# Editing a nanobody against a Rhizobium quinol monooxygenase

A phenylalanine on a strand, beside a second aromatic ring and a valine, marked this site on a quinol monooxygenase from an unclassified Rhizobium. The neighbouring helices mixed leucines with acidic glutamates.

Target: MKRPYKFIVTIELVPGTRDEILARAPDVQARTRAETGCLSYDCFTCTDDPNRLVFVEAWRDETAYAEHLLQEHTQRFLEFYEPFHRSFIFETITADT

Starting nanobody: QVQLQESGGGLVQAGGSLRLSCAASGTISSFSAMGWYRQAPGKQREWVAGIYPYGLTLYADFVKGRFTISRDNAKNTVFLQMNSLKPEDTAVYYCNRVVKGDDLDKQPWGKGTQVTVSS

This is the structural model for those sequences.
């Protein structure tokens, strides 16, 4: 039985790069939300830390997320983003059922 | 252009184990999805396992529970630990980027490493 694959990625950015990332976020969100396996995909900013971004994502299953990672828009965004992050924390969300 | 070289294959008895290695000649991004494929004589190459950004690993239904994919980004190396091997696992094993099926033929392949499992 496949369960939704949900997670949070908290990203610490290289200082001064926030606006470059946020300029691309609307397009990435729109393209990602159009993927068949995407349940939700949202980018958040921290109100008092300009170098912190949070992505909250939900996928129909792990395979749907793996397929997302192969999309051109995803690969372009990750390639762009890679030099601008200092670290990240990845946390899966497990819902009691 | 990154060159990939597979190793670690050999002849083993059913129930045995092998650890395959895939060395890259250049840096592979930690955001690249990497995987193992296999091809038996007269059959199409089939996906075996993938390792994805943030540590997600996925396996074909036929190998789940017996094989473990891992990677060492500092060494530009991907591994496949194969346990409880069956004769049906006999094939040449290849590593490569995981790509959409349409793009599979558009990327270079190494020579692979032969795995032979006897009864």
């Amino acid at each position: 039985m496949k369960r939704p694959y949900k997670f949070i990625v908290t990203i610490e950015l290289v200082p001064g790069t926030r606006d470059e990332i946020l300029a691309r976020a609307p397009d990435v969100q729109a393209r990602t939300r159009a993927e068949t396996g995407c349940l939700s995909y949202d980018c958040f900013t921290c109100t008092d830390d300009p170098n912190r971004l949070v992505f909250v994502e939900a996928w129909r299953d792990e395979t749907a997320y793996a397929e997302h990672l192969l999309q051109e828009h995803t690969q372009r965004f990750l390639e762009f983003y890679e030099p601008f992050h200092r670290s990240f924390i990845f946390e899966t969300i497990t819902a009691d059922t | 252009q990154v060159q990939l070289q597979e190793s670690g294959g050999g002849l083993v008895q059913a129930g045995g184990s092998l650890r395959l290695s895939c060395a890259a000649s250049g840096t592979i991004s930690s955001f690249s999805a990497m995987g193992w494929y296999r091809q038996a004589p007269g059959k199409q190459r089939e996906w075996v396992a993938g390792i994805y950004p943030y540590g997600l690993t996925l396996y074909a239904d036929f190998v789940k529970g017996r094989f473990t994919i891992s990677r060492d980004n500092a060494k530009n190396t991907v591994f496949l630990q194969m346990n409880s091997l069956k004769p049906e696992d006999t094939a040449v094993y290849y590593c490569n980027r995981v790509v959409k099926g349409d793009d599979l033929d558009k990327q270079p392949w190494g020579k692979g490493t032969q795995v032979t499992v006897s009864s």

All structures were modelled, so every effect on binding described here is a prediction, not a measurement. Numbering runs sequentially along each chain rather than by an antibody scheme. Each mutant was made from, and compared with, the best design so far.

## L56V+V98I

Binder L56 in CDR2 rested on target E62 and Y65, and V98 in CDR3 on target L70. The mutant was predicted to bind worse and was dropped. V56 touched target Y65 and F90, while I98 kept L70. Losing the E62 contact may have mattered, but neither edit was isolated.

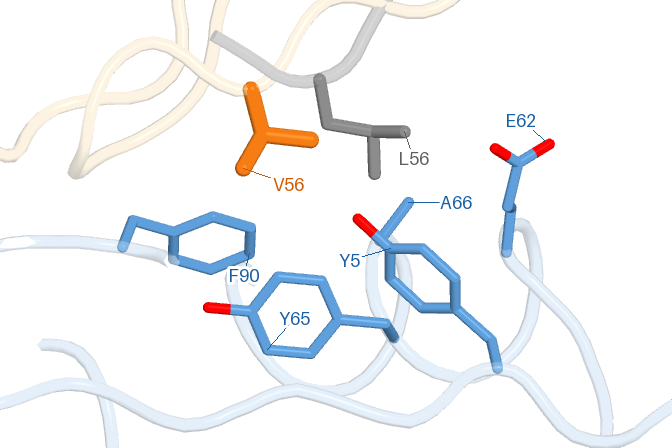
L56V near target Y5, E62, Y65, A66 and F90, with the old side chain gray, the new one orange and target residues blue. In every panel, a dashed line is a polar contact in that particular model; only those that persist from model to model count as bonds in the text.

## L56N+V98D

The same binder residues, lying against target E62, Y65 and L70, became polar. The predicted effect was strongly negative. No reliable binding arrangement emerged, perhaps because asparagine and aspartate replaced nonpolar contacts poorly.

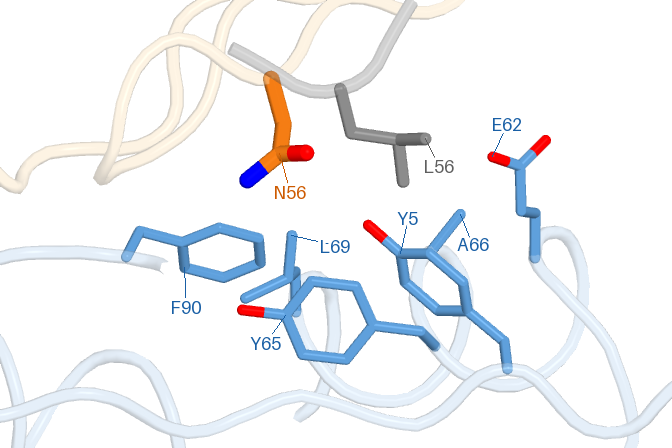
L56N beside target E62, Y65, L69 and F90.

## S29K

Binder S29 in CDR1 hydrogen-bonded to target E82. Lysine was predicted to be harmless, without benefit, and was not kept. K29 formed a salt bridge with target E79, apparently trading one polar contact for another of similar value.

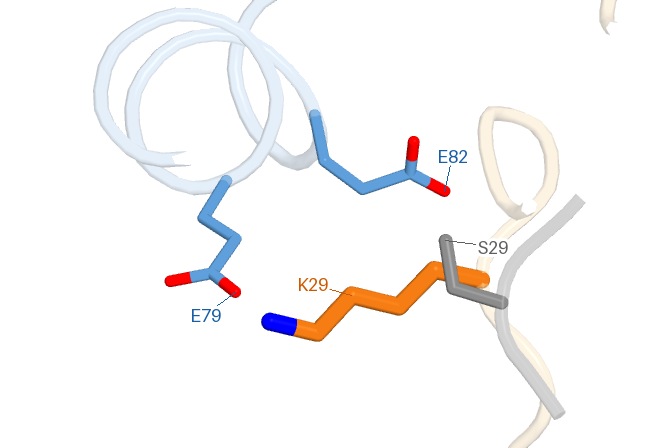
S29K with target E79 and E82.

## L58Y

Binder L58 in CDR2 leaned on target E62. Tyrosine was predicted to be tolerated but no better, so leucine stayed. Y58 also reached target A66, while binder L56 lost E62; the gains and losses may have cancelled.

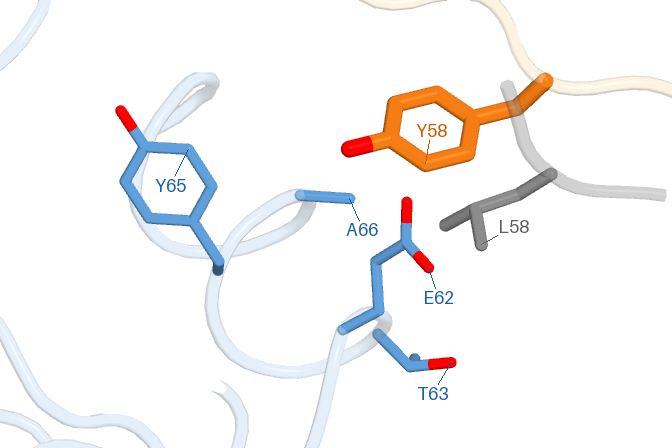
L58Y near target E62, T63, Y65 and A66.

## S30K

Binder S30 in CDR1 only grazed target E82. This mutant was predicted to bind better and became the best design so far. K30 hydrogen-bonded to target H85 and lay against H85 and F88, probably reaching surface that serine was too short to use.

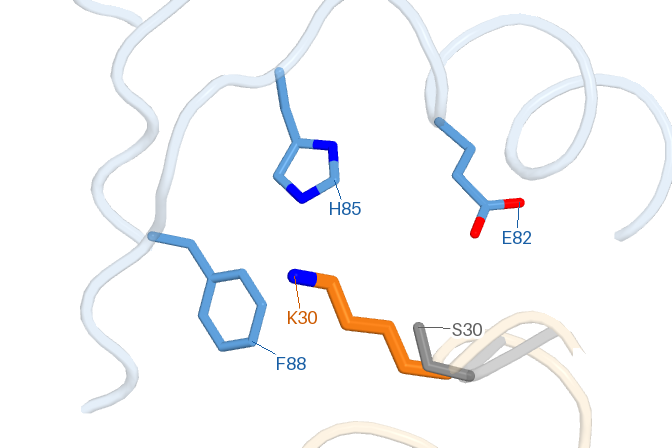
S30K with target E82, H85 and F88.

## Y52K

Binder Y52 in CDR2 covered target A66 and L69. With lysine there, the nanobody was far less likely to bind, by the model. It found no dependable placement, suggesting that this nonpolar patch suited a ring better than a charge.

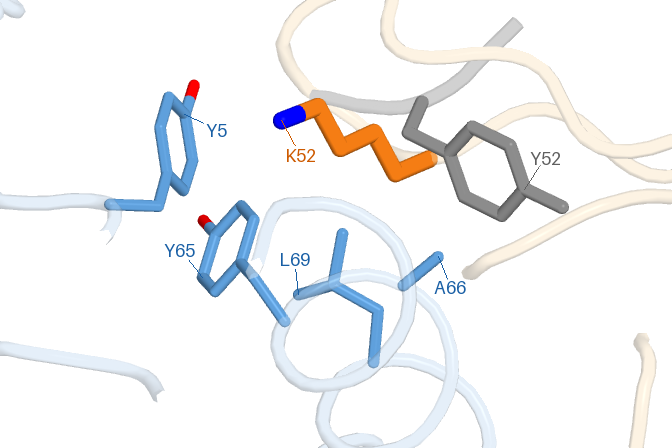
Y52K beside target Y5, Y65, A66 and L69.

## K30R+L56A

Binder K30 engaged target H85 and F88, and binder L56 touched target E62. The pair was predicted to be severely damaging. The modelled complex was too uncertain to show whether the bulkier charged group or the shortened side chain was responsible.

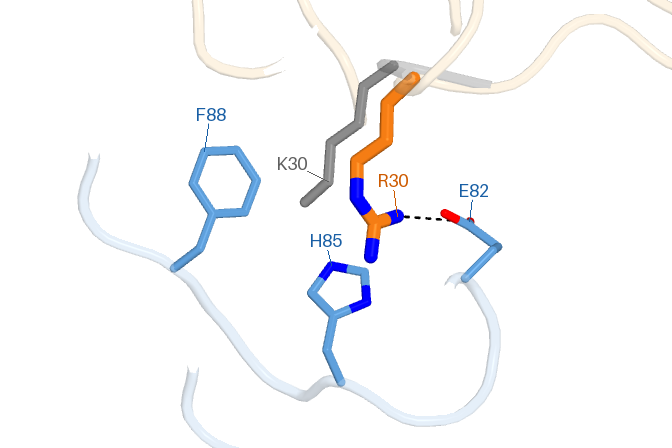
K30R near target E82, H85 and F88.

## Y52E+L58R

Binder Y52 sat on target A66 and L69, while L58 only skimmed target E62, T63 and A66. The mutant was predicted to bind far worse and had no trustworthy placement. As with Y52K, replacing the ring with a charge was a plausible cause, though L58R may have contributed.

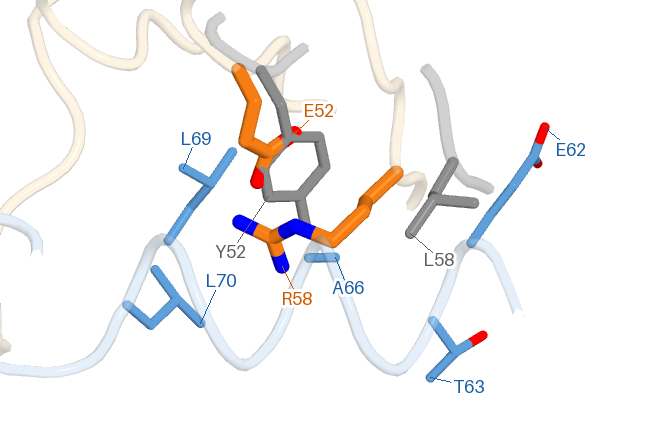
Y52E+L58R with target E62, T63, A66, L69 and L70.

## Y54G

Binder Y54 in CDR2 nestled against target V9, F88 and F90. Removing its side chain had a negative predicted effect. G54 scarcely reached F90, and contacts with target H85 and L70 were lost elsewhere. The ring probably anchored the loop in this hydrophobic patch.

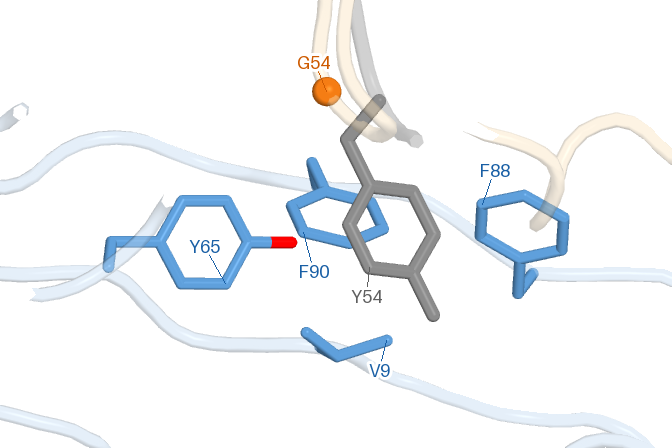
Y54G beside target V9, Y65, F88 and F90.

## L56E+K100N

Binder L56 touched target E62, and K100 in CDR3 rested on target L70. These edits were predicted to be highly damaging. The nanobody shifted: E56 met target F90, N100 met target E67, and CDR1 lost hydrogen bonds to target E82 and H85 while finding new contacts. Repulsion between binder E56 and target E62 was one possible cause.

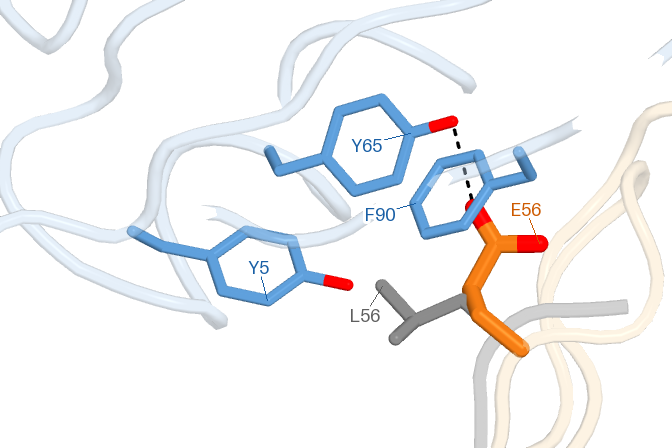
L56E near target Y5, Y65 and F90, with the old binder laid onto the new pose.

## S29G+L58E

Binder S29 hydrogen-bonded to target E82, and L58 lightly brushed target E62, T63 and A66. By the model, this mutant was much less likely to bind. Both new residues made only faint contact. Losing the hydroxyl and placing an acid near target E62 may both have hurt.

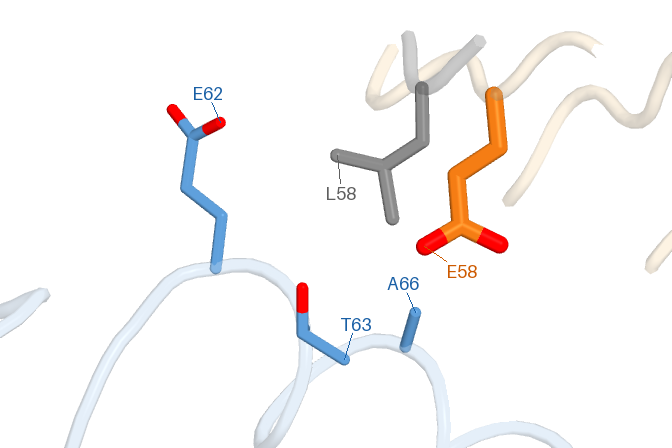
L58E with target E62, T63 and A66.

## S29G

Binder S29, the hydrogen-bond partner of target E82, was now edited alone. The predicted effect was negative. G29 held no stable contact, and binder K30 slipped off target F88, possibly because glycine loosened the loop. The larger loss with S29G+L58E suggested that L58E had added its own cost.

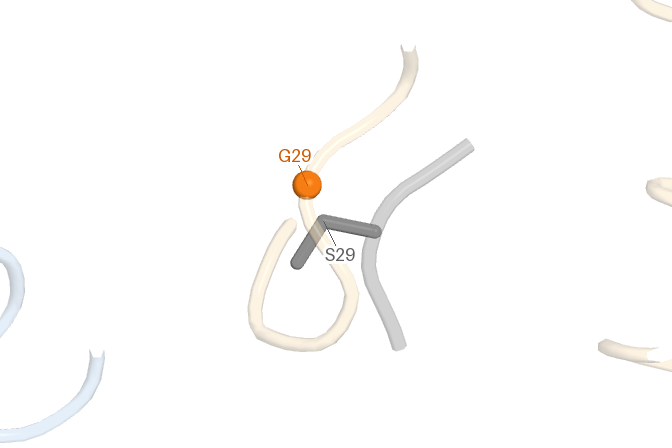
S29G with the old binder laid onto the new pose and no target residue close enough to draw.

## K30Y

Binder K30 hydrogen-bonded to target H85 and lay along H85 and F88. Tyrosine was predicted to be advantageous and was carried forward. Of these partners, Y30 kept only F88, while binder L58 regained target E62. Contact between the rings may have outweighed the lost hydrogen bond.

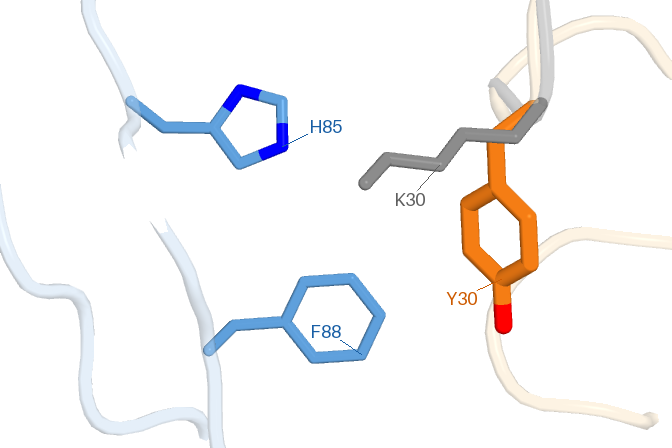
K30Y beside target H85 and F88.

## Y30R

Binder Y30 rested against target F88. The arginine mutant was predicted to bind much worse, so tyrosine stayed. R30 left F88 and merely brushed target E82 and H85. Since lysine had helped here, lost packing seemed a likelier cause than positive charge alone.

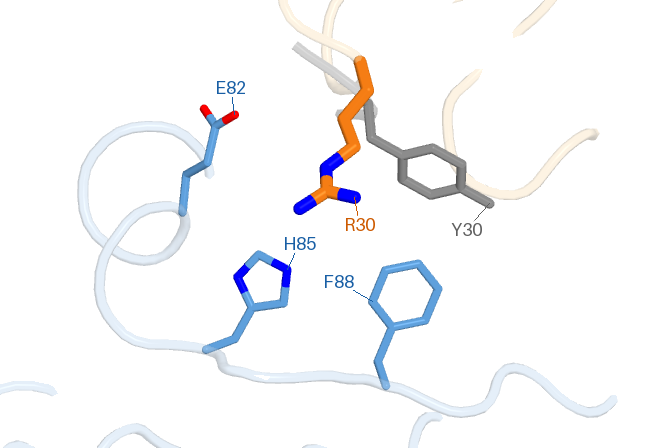
Y30R near target E82, H85 and F88.

## S32K+P53L

Binder S32 in CDR1 had no consistent partner, and P53 in CDR2 touched target L69. The pair was predicted to be helpful and entered the best design so far. K32 hydrogen-bonded to target Q75 and formed a salt bridge with E79, while L53 spanned target L69 and L78. Charge pairing, wider hydrophobic contact or both could explain the gain.

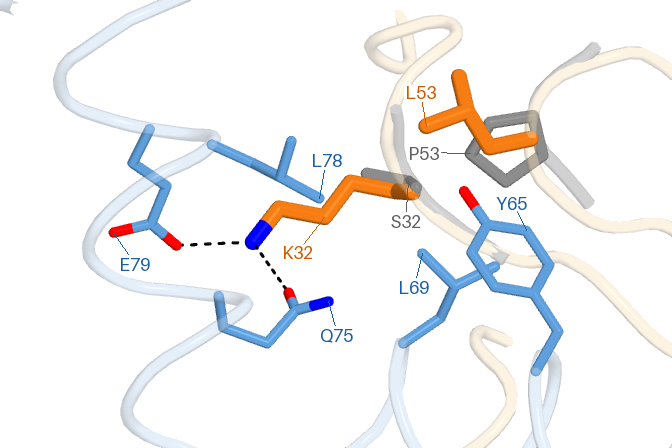
S32K+P53L with target Y65, L69, Q75, L78 and E79.

## Y54S

Binder Y54 now contacted target V9, Y65, F88 and F90. Serine had a strongly negative predicted effect. S54 hydrogen-bonded to target Y5 and kept Y65 and F90, but missed V9 and F88. Like glycine, it was probably too small to fill the patch.

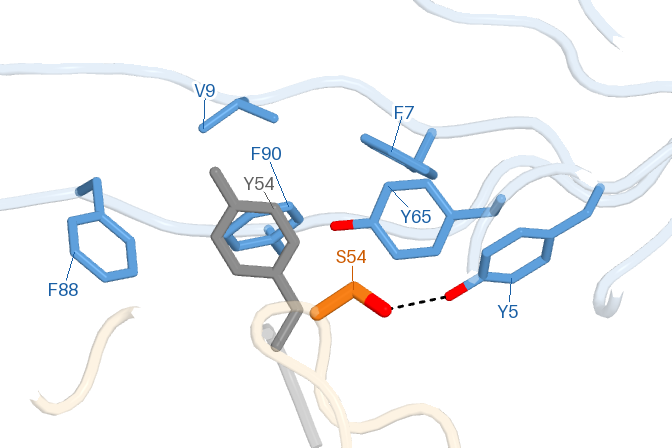
Y54S among target Y5, F7, V9, Y65, F88 and F90.

## F31W+Y54W

Binder F31 in CDR1 lay against target L78, Y81, E82 and H85, and Y54 against target V9, Y65, F88 and F90. Enlarging both rings was predicted to be damaging. W54 added target F7 and a hydrogen bond to Y65. W31 moved toward target Q75 and E79, which binder K32 lost. Crowding of K32 was a plausible cause, though neither edit was tested alone.

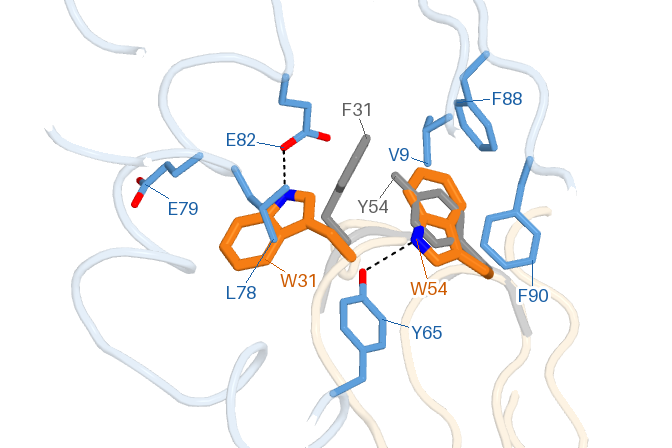
F31W+Y54W near target V9, Y65, L78, E79, E82, F88 and F90.

## The design with S30Y+S32K+P53L

The best design overall carried these three edits and was predicted to bind far better than the start, with a confidently modelled interface.

Final nanobody: QVQLQESGGGLVQAGGSLRLSCAASGTISYFKAMGWYRQAPGKQREWVAGIYLYGLTLYADFVKGRFTISRDNAKNTVFLQMNSLKPEDTAVYYCNRVVKGDDLDKQPWGKGTQVTVSS

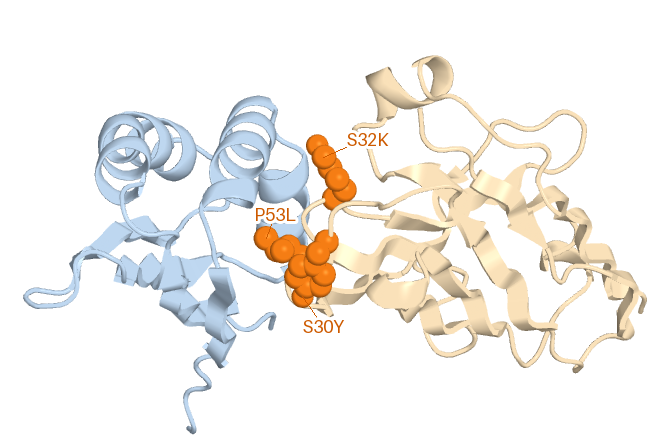
The whole final complex, with the target pale blue, the binder pale orange and side chains that differ from the start as orange spheres.

## What this target wants from a binder

The predictions favored a core of aromatic and aliphatic binder side chains. In CDR2, Y54 covered target V9, Y65, F88 and F90, and Y52 covered target A66 and L69. In CDR1, Y30 met target F88, and F31 lay on target L78, Y81, E82 and H85. Binder L53 and K32 were favored as a pair, adding hydrophobic reach to target L78 and a positive charge facing target E79.

Around this core, binder position 29 suited a side chain able to pair with a target glutamate. Binder L56 and L58 remained against target E62, with tyrosine tolerated at 58. In CDR3, V98 and K100 rested on target L70, and R97 hydrogen-bonded to target Q75.

On the binder, the predictions disfavored small residues at 54, a charge in place of Y52, arginine at 30 and glycine at 29. Evidence from paired edits also argued against shorter or polar residues at 56, an acid at 58, and tryptophans at both 31 and 54.